# Nanobody variants against a Bacteroidota fasciclin domain-containing protein

Target sequence: MSTILQLANADRNLSTLIKGLKASNLEETLNGIGPFTILAPVNLAFGNLTLPDTFDNMIKQSTNNSKLSDILTYHVITGKKLLKDFKDGQKLQTVNGKELAVTVKDGVVRINGAKILSRDRQGSNGVVHSIDAVNLPTP

Starting nanobody (VHH): EVQLVESGGGLVQPGRSLTLSCAASGFEHSAYSNGWYRQAPGKQRELVAAITDDWTQYADSVKGRFTISRDNAKNSIYLQMNSLRPEDTALYYCAALMQIWLKLYWGQGTQVTVSS

Predicted structure:
């Protein structure tokens, strides 16, 4: 059974996320003991970011870029969270220590407003959900 | 300072049982996940078993023979190893994975040797 990182790597719509995880040295950690849930922005979501520096430039500038790590760990939650496990009004503590807010309306799950696009891709060490926007941790 | 200290290893005959223990100290919070890894001579370290409050995982080679458990109140992690085989011979490491920044801590290991 594939790890969640292997599942994400096989998805062409998640290639920007994979580049970021490699550049931030999160690959080894996310292949380890889990379980983890990744809220994986699709490539278009990264293209829509309004940042002082582009996401591509952040990747190129170093594996020790704290902003890149801070953004990416904001998309990782401990535990196996399937779509059914997200409740309206729930707060999710992320790996970087900051929270995300869940809203559920008419069967649509949003995480800080980002819509879950694909559902419940389960790997050996967790779950991957794709989302339509990048959540940025506040300073 | 955080520490993980394994105990309970030894030399046993095939078919016998051992219980490994791991005492955790110095942690500000309980670990999100705990695990046991093992490393045989000349091989890479491999996951044997992992546990959270509501989830367990076992390597295929140990399913049905090994049981992981933990007692968060005592900061202790256990591995019950039954029906031991020579292939189980390895240095066994306790691990703790913290939720924040996924910090991973290791013990020093306890040797398990299974031979007739």
């Amino acid at each position: 059974m594939s790890t969640i990182l292997q599942l994400a790597n096989a998805d062409r719509n998640l290639s920007t996320l994979i580049k970021g995880l490699k550049a931030s040295n999160l690959e080894e950690t996310l292949n380890g003991i889990g379980p983890f849930t990744i809220l994986a922005p699709v490539n278009l979501a990264f293209g829509n970011l309004t940042l002082p520096d582009t996401f591509d430039n952040m990747i190129k500038q170093s594996t020790n870029n704290s902003k890149l790590s801070d953004i990416l760990t904001y998309h990782v939650i401990t535990g196996k969270k399937l779509l059914k496990d997200f409740k309206d009004g729930q707060k999710l503590q992320t790996v970087n220590g900051k929270e995300l807010a869940v809203t559920v309306k008419d069967g649509v799950v949003r995480i800080n407003g980002a819509k879950i696009l694909s559902r419940d891709r389960q790997g050996s060490n967790g779950v991957v959900h794709s989302i339509d926007a990048v959540n940025l941790p506040t300073p | 300072e955080v520490q993980l200290v394994e105990s309970g290893g030894g030399l046993v005959q095939p078919g016998r049982s051992l219980t490994l223990s791991c005492a955790a100290s110095g942690f500000e919070h309980s670990a999100y996940s705990n695990g046991w890894y093992r490393q045989a001579p000349g091989k890479q370290r491999e996951l044997v078993a992992a546990i959270t409050d509501d989830w367990t995982q076992y390597a295929d080679s140990v399913k049905g023979r090994f049981t992981i458990s933990r007692d968060n109140a005592k900061n202790s992690i256990y591995l019950q190893m039954n029906s031991l085989r020579p292939e189980d011979t390895a240095l066994y490491y306790c691990a703790a994975l913290m939720q924040i920044w996924l910090k991973l801590y290791w013990g020093q290991g306890t040797q398990v040797t299974v031979s007739s």

The site spanned target Thr29, the Ile33–Phe36 stretch, Thr78, Gly79 and the loop around Val95. The nanobody's CDR1, CDR2 and framework gathered around target Ile33–Pro35, while CDR3 reached across to target Val95. Numbering is sequential along each chain, not by an antibody scheme. All structures and binding effects came from computation rather than measurement.

## 1. S33Y

Ser33 in CDR1 hydrogen-bonded to the backbone of target Gly34. Tyrosine here was predicted to diminish binding greatly. The mutant could not be placed reliably, perhaps because the ring did not fit so near the target backbone.

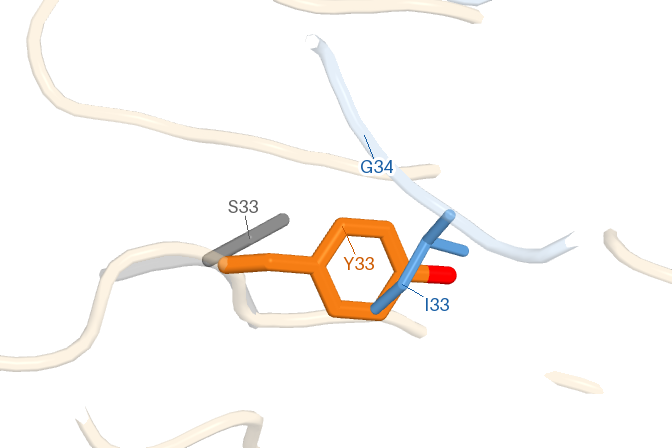
S33Y overlaid on the earlier pose, with the old side chain gray, the new one orange, and target Ile33 and Gly34 blue. The close-ups each come from a single predicted structure, whose polar contacts are dashed; only those that persist from model to model count as bonds in the text.

## 2. Q57N

Gln57 in CDR2 grazed target Ser124. The mutant ranked higher and became the baseline. The shorter Asn57 made the same marginal contact, so any benefit may have been indirect: binder Tyr37 gained a hydrogen bond to the backbone of target Ile33.

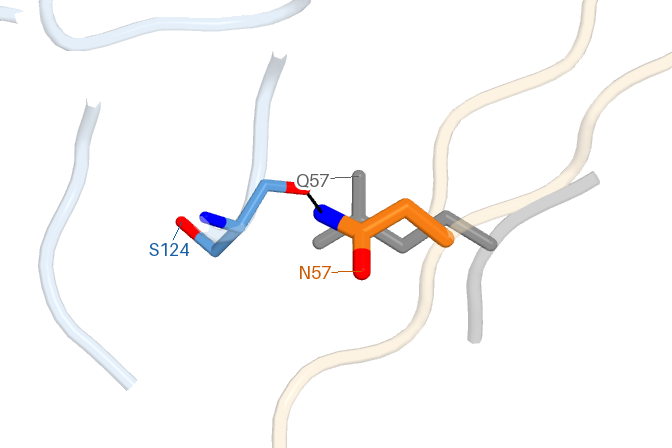
Q57N beside target Ser124.

## 3. G35D

Gly35 in CDR1 lay just within reach of target Ile33. Aspartate was far inferior by the score. No dependable pose emerged; crowding a charge against a hydrophobic side chain was a plausible cause.

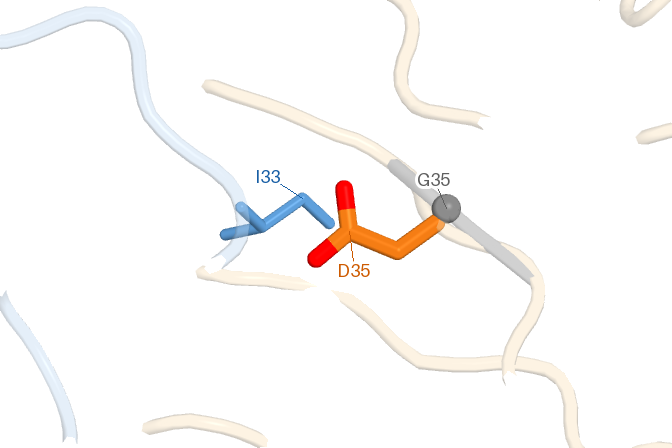
G35D overlaid on the earlier pose, near target Ile33.

## 4. Y32T and Q99S

Tyr32 in CDR1 lay against target Gly34, Pro35 and Thr78, hydrogen-bonding to the Pro35 and Gly79 backbones. Gln99 in CDR3 also met target Thr78. The pair was predicted to weaken binding. Binder Ser99 kept its contact, but Thr32 held none steadily, making the lost ring the likelier, though unproven, cause.

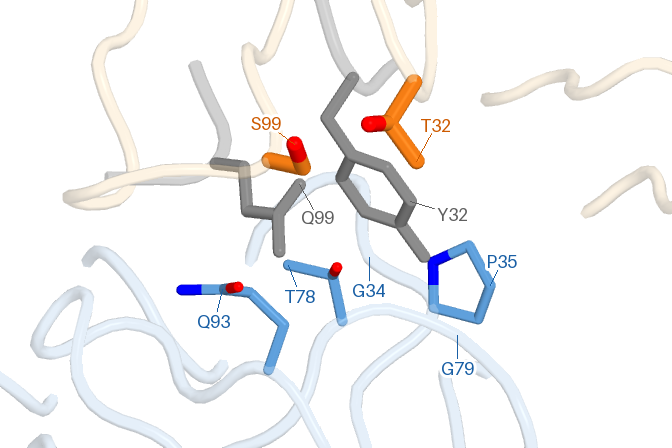
Y32T and Q99S with target Gly34, Pro35, Thr78 and Gly79.

## 5. I100F and W101M

In CDR3, Ile100 skimmed the target's Gln93–Gly97 segment. Binder Trp101 touched target Asp70, Thr73 and Asn96 and shared a backbone hydrogen bond with Val95. Together the mutations were predicted to boost binding, and both were kept.

Binder Phe100 rested on target Asn96 and Gly97, while Met101 retained the hydrogen bond and traded target Asp70 for Ser69. Binder Leu102 gained target Leu26 and Leu30, suggesting that CDR3 sat more snugly.

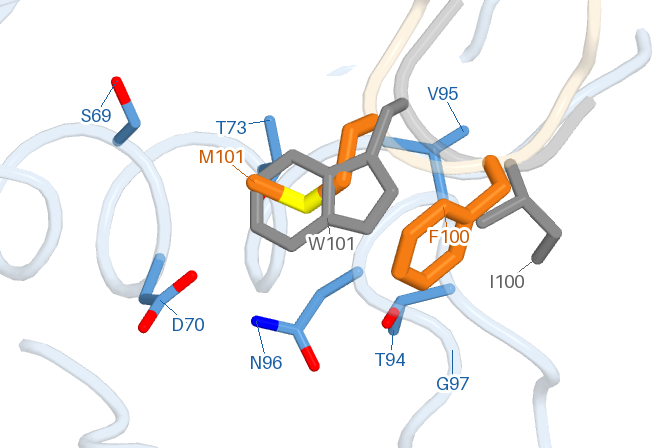
I100F and W101M with target Ser69, Asp70, Thr73 and Thr94–Gly97.

## 6. F100I

Binder Phe100 covered target Asn96 and Gly97. Restoring isoleucine ranked far lower. It contacted target Gln93 instead, and binder Tyr32 lost target Pro35 and Thr78. This isolated the value of phenylalanine, whose flat ring probably suited the loop better than a branched chain.

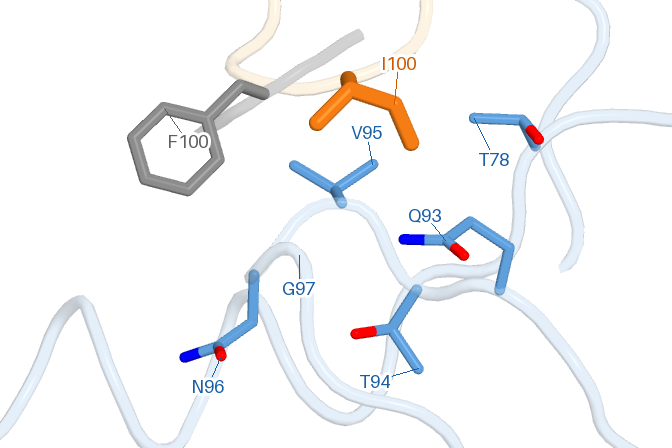
F100I with target Thr78 and Gln93–Gly97.

## 7. T52Y and F100I

Thr52 in CDR2 brushed target Gly34 and Pro35, while binder Phe100 lay on target Asn96 and Gly97. The mutant was inferior to the baseline by the score. Tyrosine reached target Pro35 and isoleucine target Gln93, and binder Tyr32 again lost contacts. The drop was milder than with F100I alone, possibly cushioned by gains such as binder Asn57 meeting target Ser124.

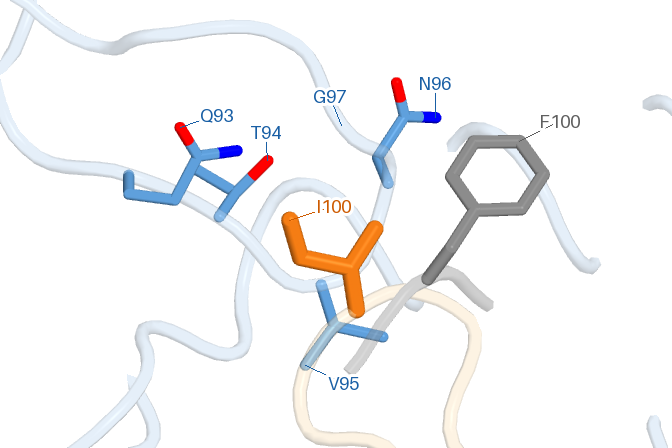
F100I in the double mutant, beside target Gln93–Gly97.

## 8. T52Y

Binder Thr52, at the fringe of target Gly34 and Pro35, was now mutated alone. Predicted binding weakened. Tyrosine settled against target Pro35, but binder Arg45 lost its salt bridge to target Glu28 and binder Ser33 lost target Ile33. The added bulk may have shifted the nanobody.

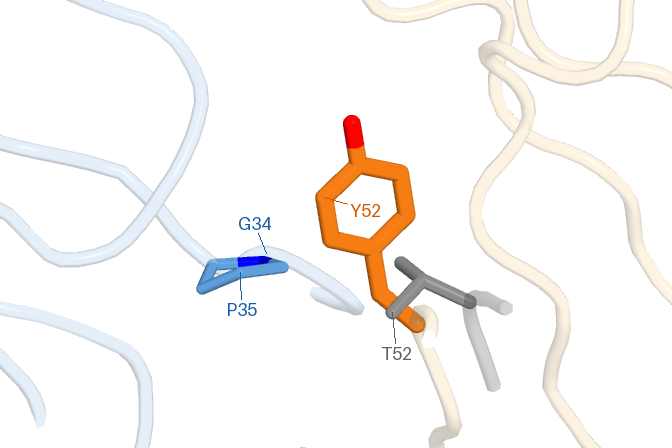
T52Y with target Gly34 and Pro35.

## 9. Q99R and M101G

Binder Gln99 touched target Thr78 and Val95. Binder Met101 met target Ser69, Thr73 and Asn96, with a backbone bond to Val95. Superior by the score, this mutant became the baseline.

Arginine made only glancing contact, and glycine kept just the backbone bond. However, binder Phe100 gained target Gln93 and Val95, and binder Leu97 gained target Thr29. CDR3 may have settled more closely, though neither mutation could be credited alone.

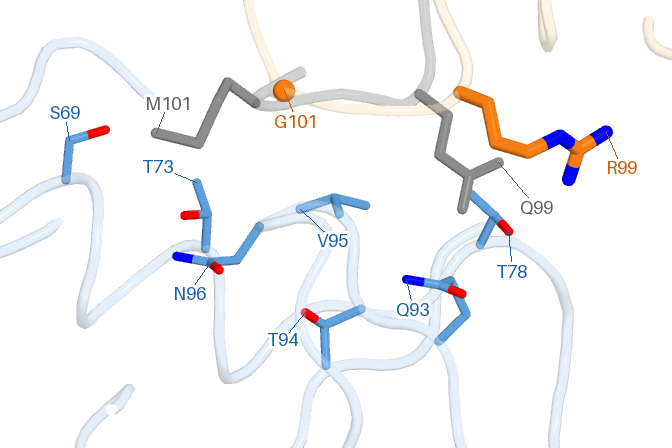
Q99R and M101G with target Ser69, Thr73, Thr78 and Gln93–Asn96.

## 10. Y32T

Binder Tyr32 still spanned target Gly34, Pro35 and Thr78, bonding to the Pro35 and Gly79 backbones. Threonine was predicted to weaken binding sharply. It formed no lasting contact, presumably being too short to bridge the two target segments.

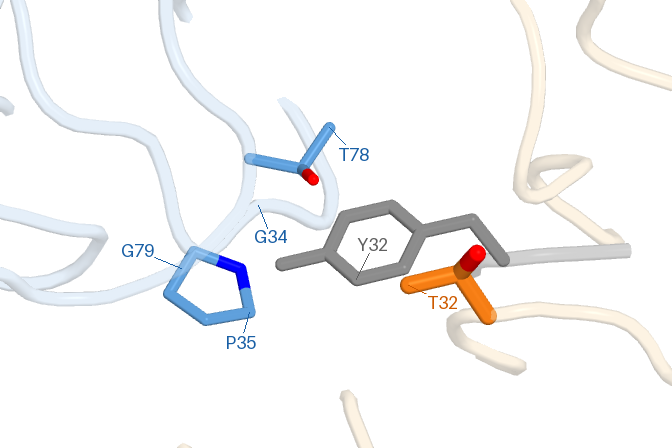
Y32T with target Gly34, Pro35, Thr78 and Gly79.

## 11. F100Y and L102A

Binder Phe100 touched target Gln93, Val95 and Gly97. Leu102 in CDR3 nestled among target Leu26, Thr29, Leu30, Phe36, Thr73, Val76 and Val95. The mutant ranked lower. Tyrosine hydrogen-bonded to target Gln93 and kept Gly97, but alanine reached only target Val95. Lost hydrophobic packing probably outweighed the new bond, although the mutations were not separated.

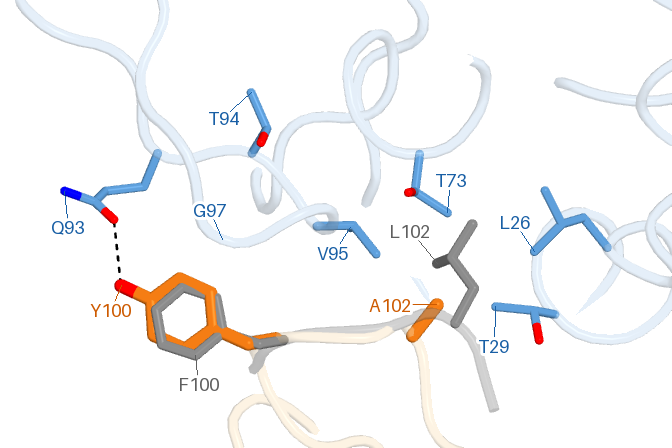
F100Y and L102A with target Leu26, Thr29, Thr73, Gln93, Val95 and Gly97.

## 12. R99I

Binder Arg99 only grazed target Thr78 and Val95. Isoleucine was predicted to diminish binding severely. It pressed against target Thr78, while binder Tyr32 lost target Gly34 and Pro35. The branched side chain may have displaced that tyrosine.

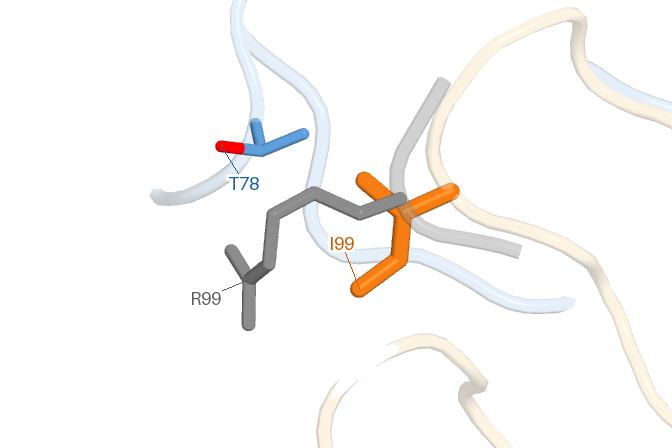
R99I beside target Thr78.

## 13. G101S

Binder Gly101 shared a backbone hydrogen bond with target Val95. By the score, serine was inferior. The bond disappeared, and binder Phe100 lost target Val95 and Gly97. Tryptophan and methionine had both kept that bond, so size alone did not explain the result.

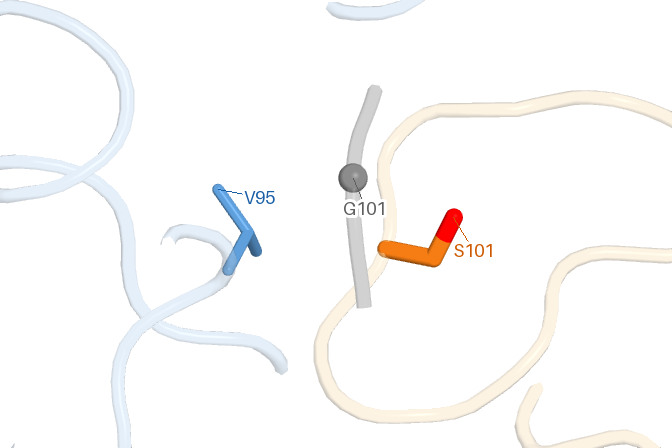
G101S beside target Val95.

## 14. T52F and F100I

Binder Thr52 skimmed target Gly34 and Pro35, and binder Phe100 covered target Gln93, Val95 and Gly97. This pair ranked far lower. The new CDR2 ring reached target Pro35 and Gly79, but isoleucine made only faint contacts and binder Arg45 lost its salt bridge. Judging from the earlier single mutants, both mutations may have contributed.

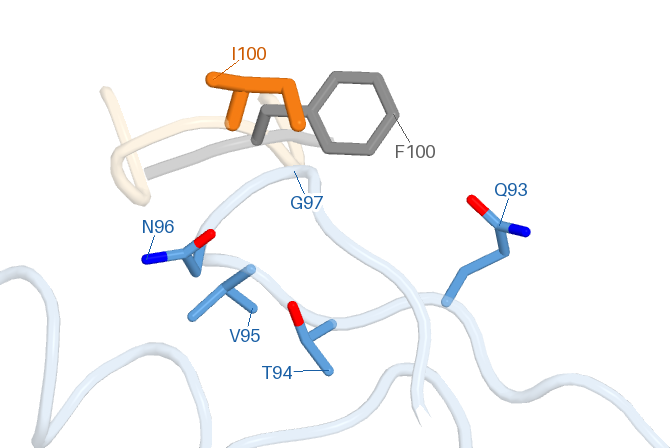
F100I in this double mutant, with target Gln93–Gly97.

## 15. Y32F and L102N

Binder Tyr32 hydrogen-bonded to target Pro35 and Gly79, while binder Leu102 occupied the hydrophobic patch around target Phe36. Predicted binding was greatly diminished. Phenylalanine touched target Pro35, Thr78 and Gly79 without either bond, and asparagine met only target Val95. The missing hydroxyl, a polar amide ill suited to the patch, or both could have been responsible.

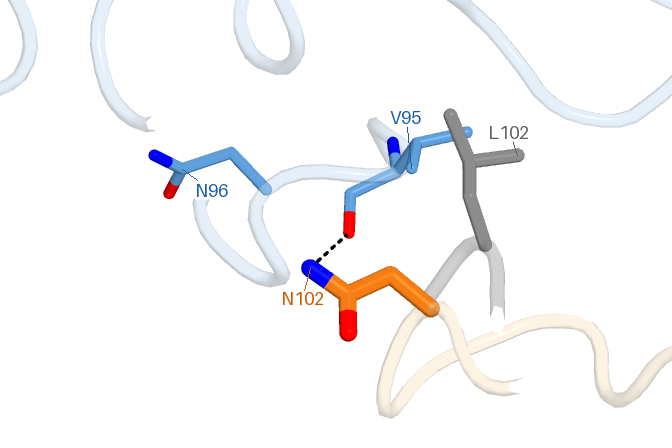
L102N near target Val95 and Asn96, with the old binder overlaid on the new pose.

## The best design and what the predictions favored

Mutant 9 was the best overall, carrying Q57N, Q99R, I100F and W101G relative to the start. It ranked far higher than the starting nanobody, with a confidently modelled interface.

Final sequence: EVQLVESGGGLVQPGRSLTLSCAASGFEHSAYSNGWYRQAPGKQRELVAAITDDWTNYADSVKGRFTISRDNAKNSIYLQMNSLRPEDTALYYCAALMRFGLKLYWGQGTQVTVSS

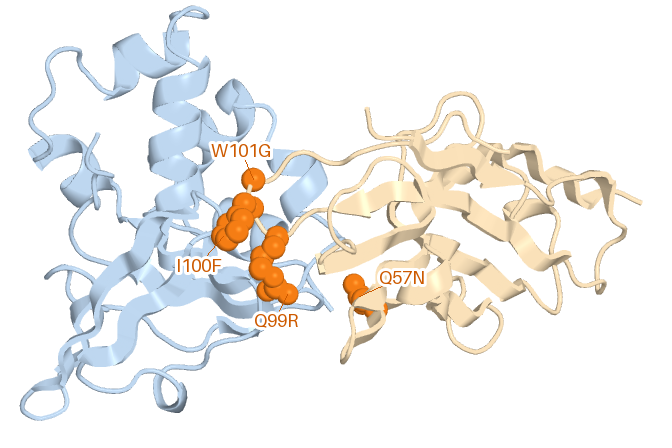
The final complex, with the target pale blue, the binder pale orange and side chains differing from the start as orange spheres.

The predictions favored three binder anchors: tyrosine at 32 to bridge target Pro35 and Gly79, phenylalanine at 100 against the target's Val95 loop, and leucine at 102 in the hydrophobic patch. Support came from binder Ser33 and Gly101 bonding to the target backbone, binder Trp55 and Leu97 covering target Ile33–Phe36, and binder Arg45 pairing with target Glu28. Asparagine at 57 and the Arg99–Gly101 combination also suited the binder, apparently indirectly.

They disfavored aromatic bulk at binder positions 33 and 52, aspartate at 35, threonine at 32, isoleucine at 99 or 100, serine at 101, and probably small or polar residues at 102. A new local contact was a poor trade when established contacts elsewhere gave way.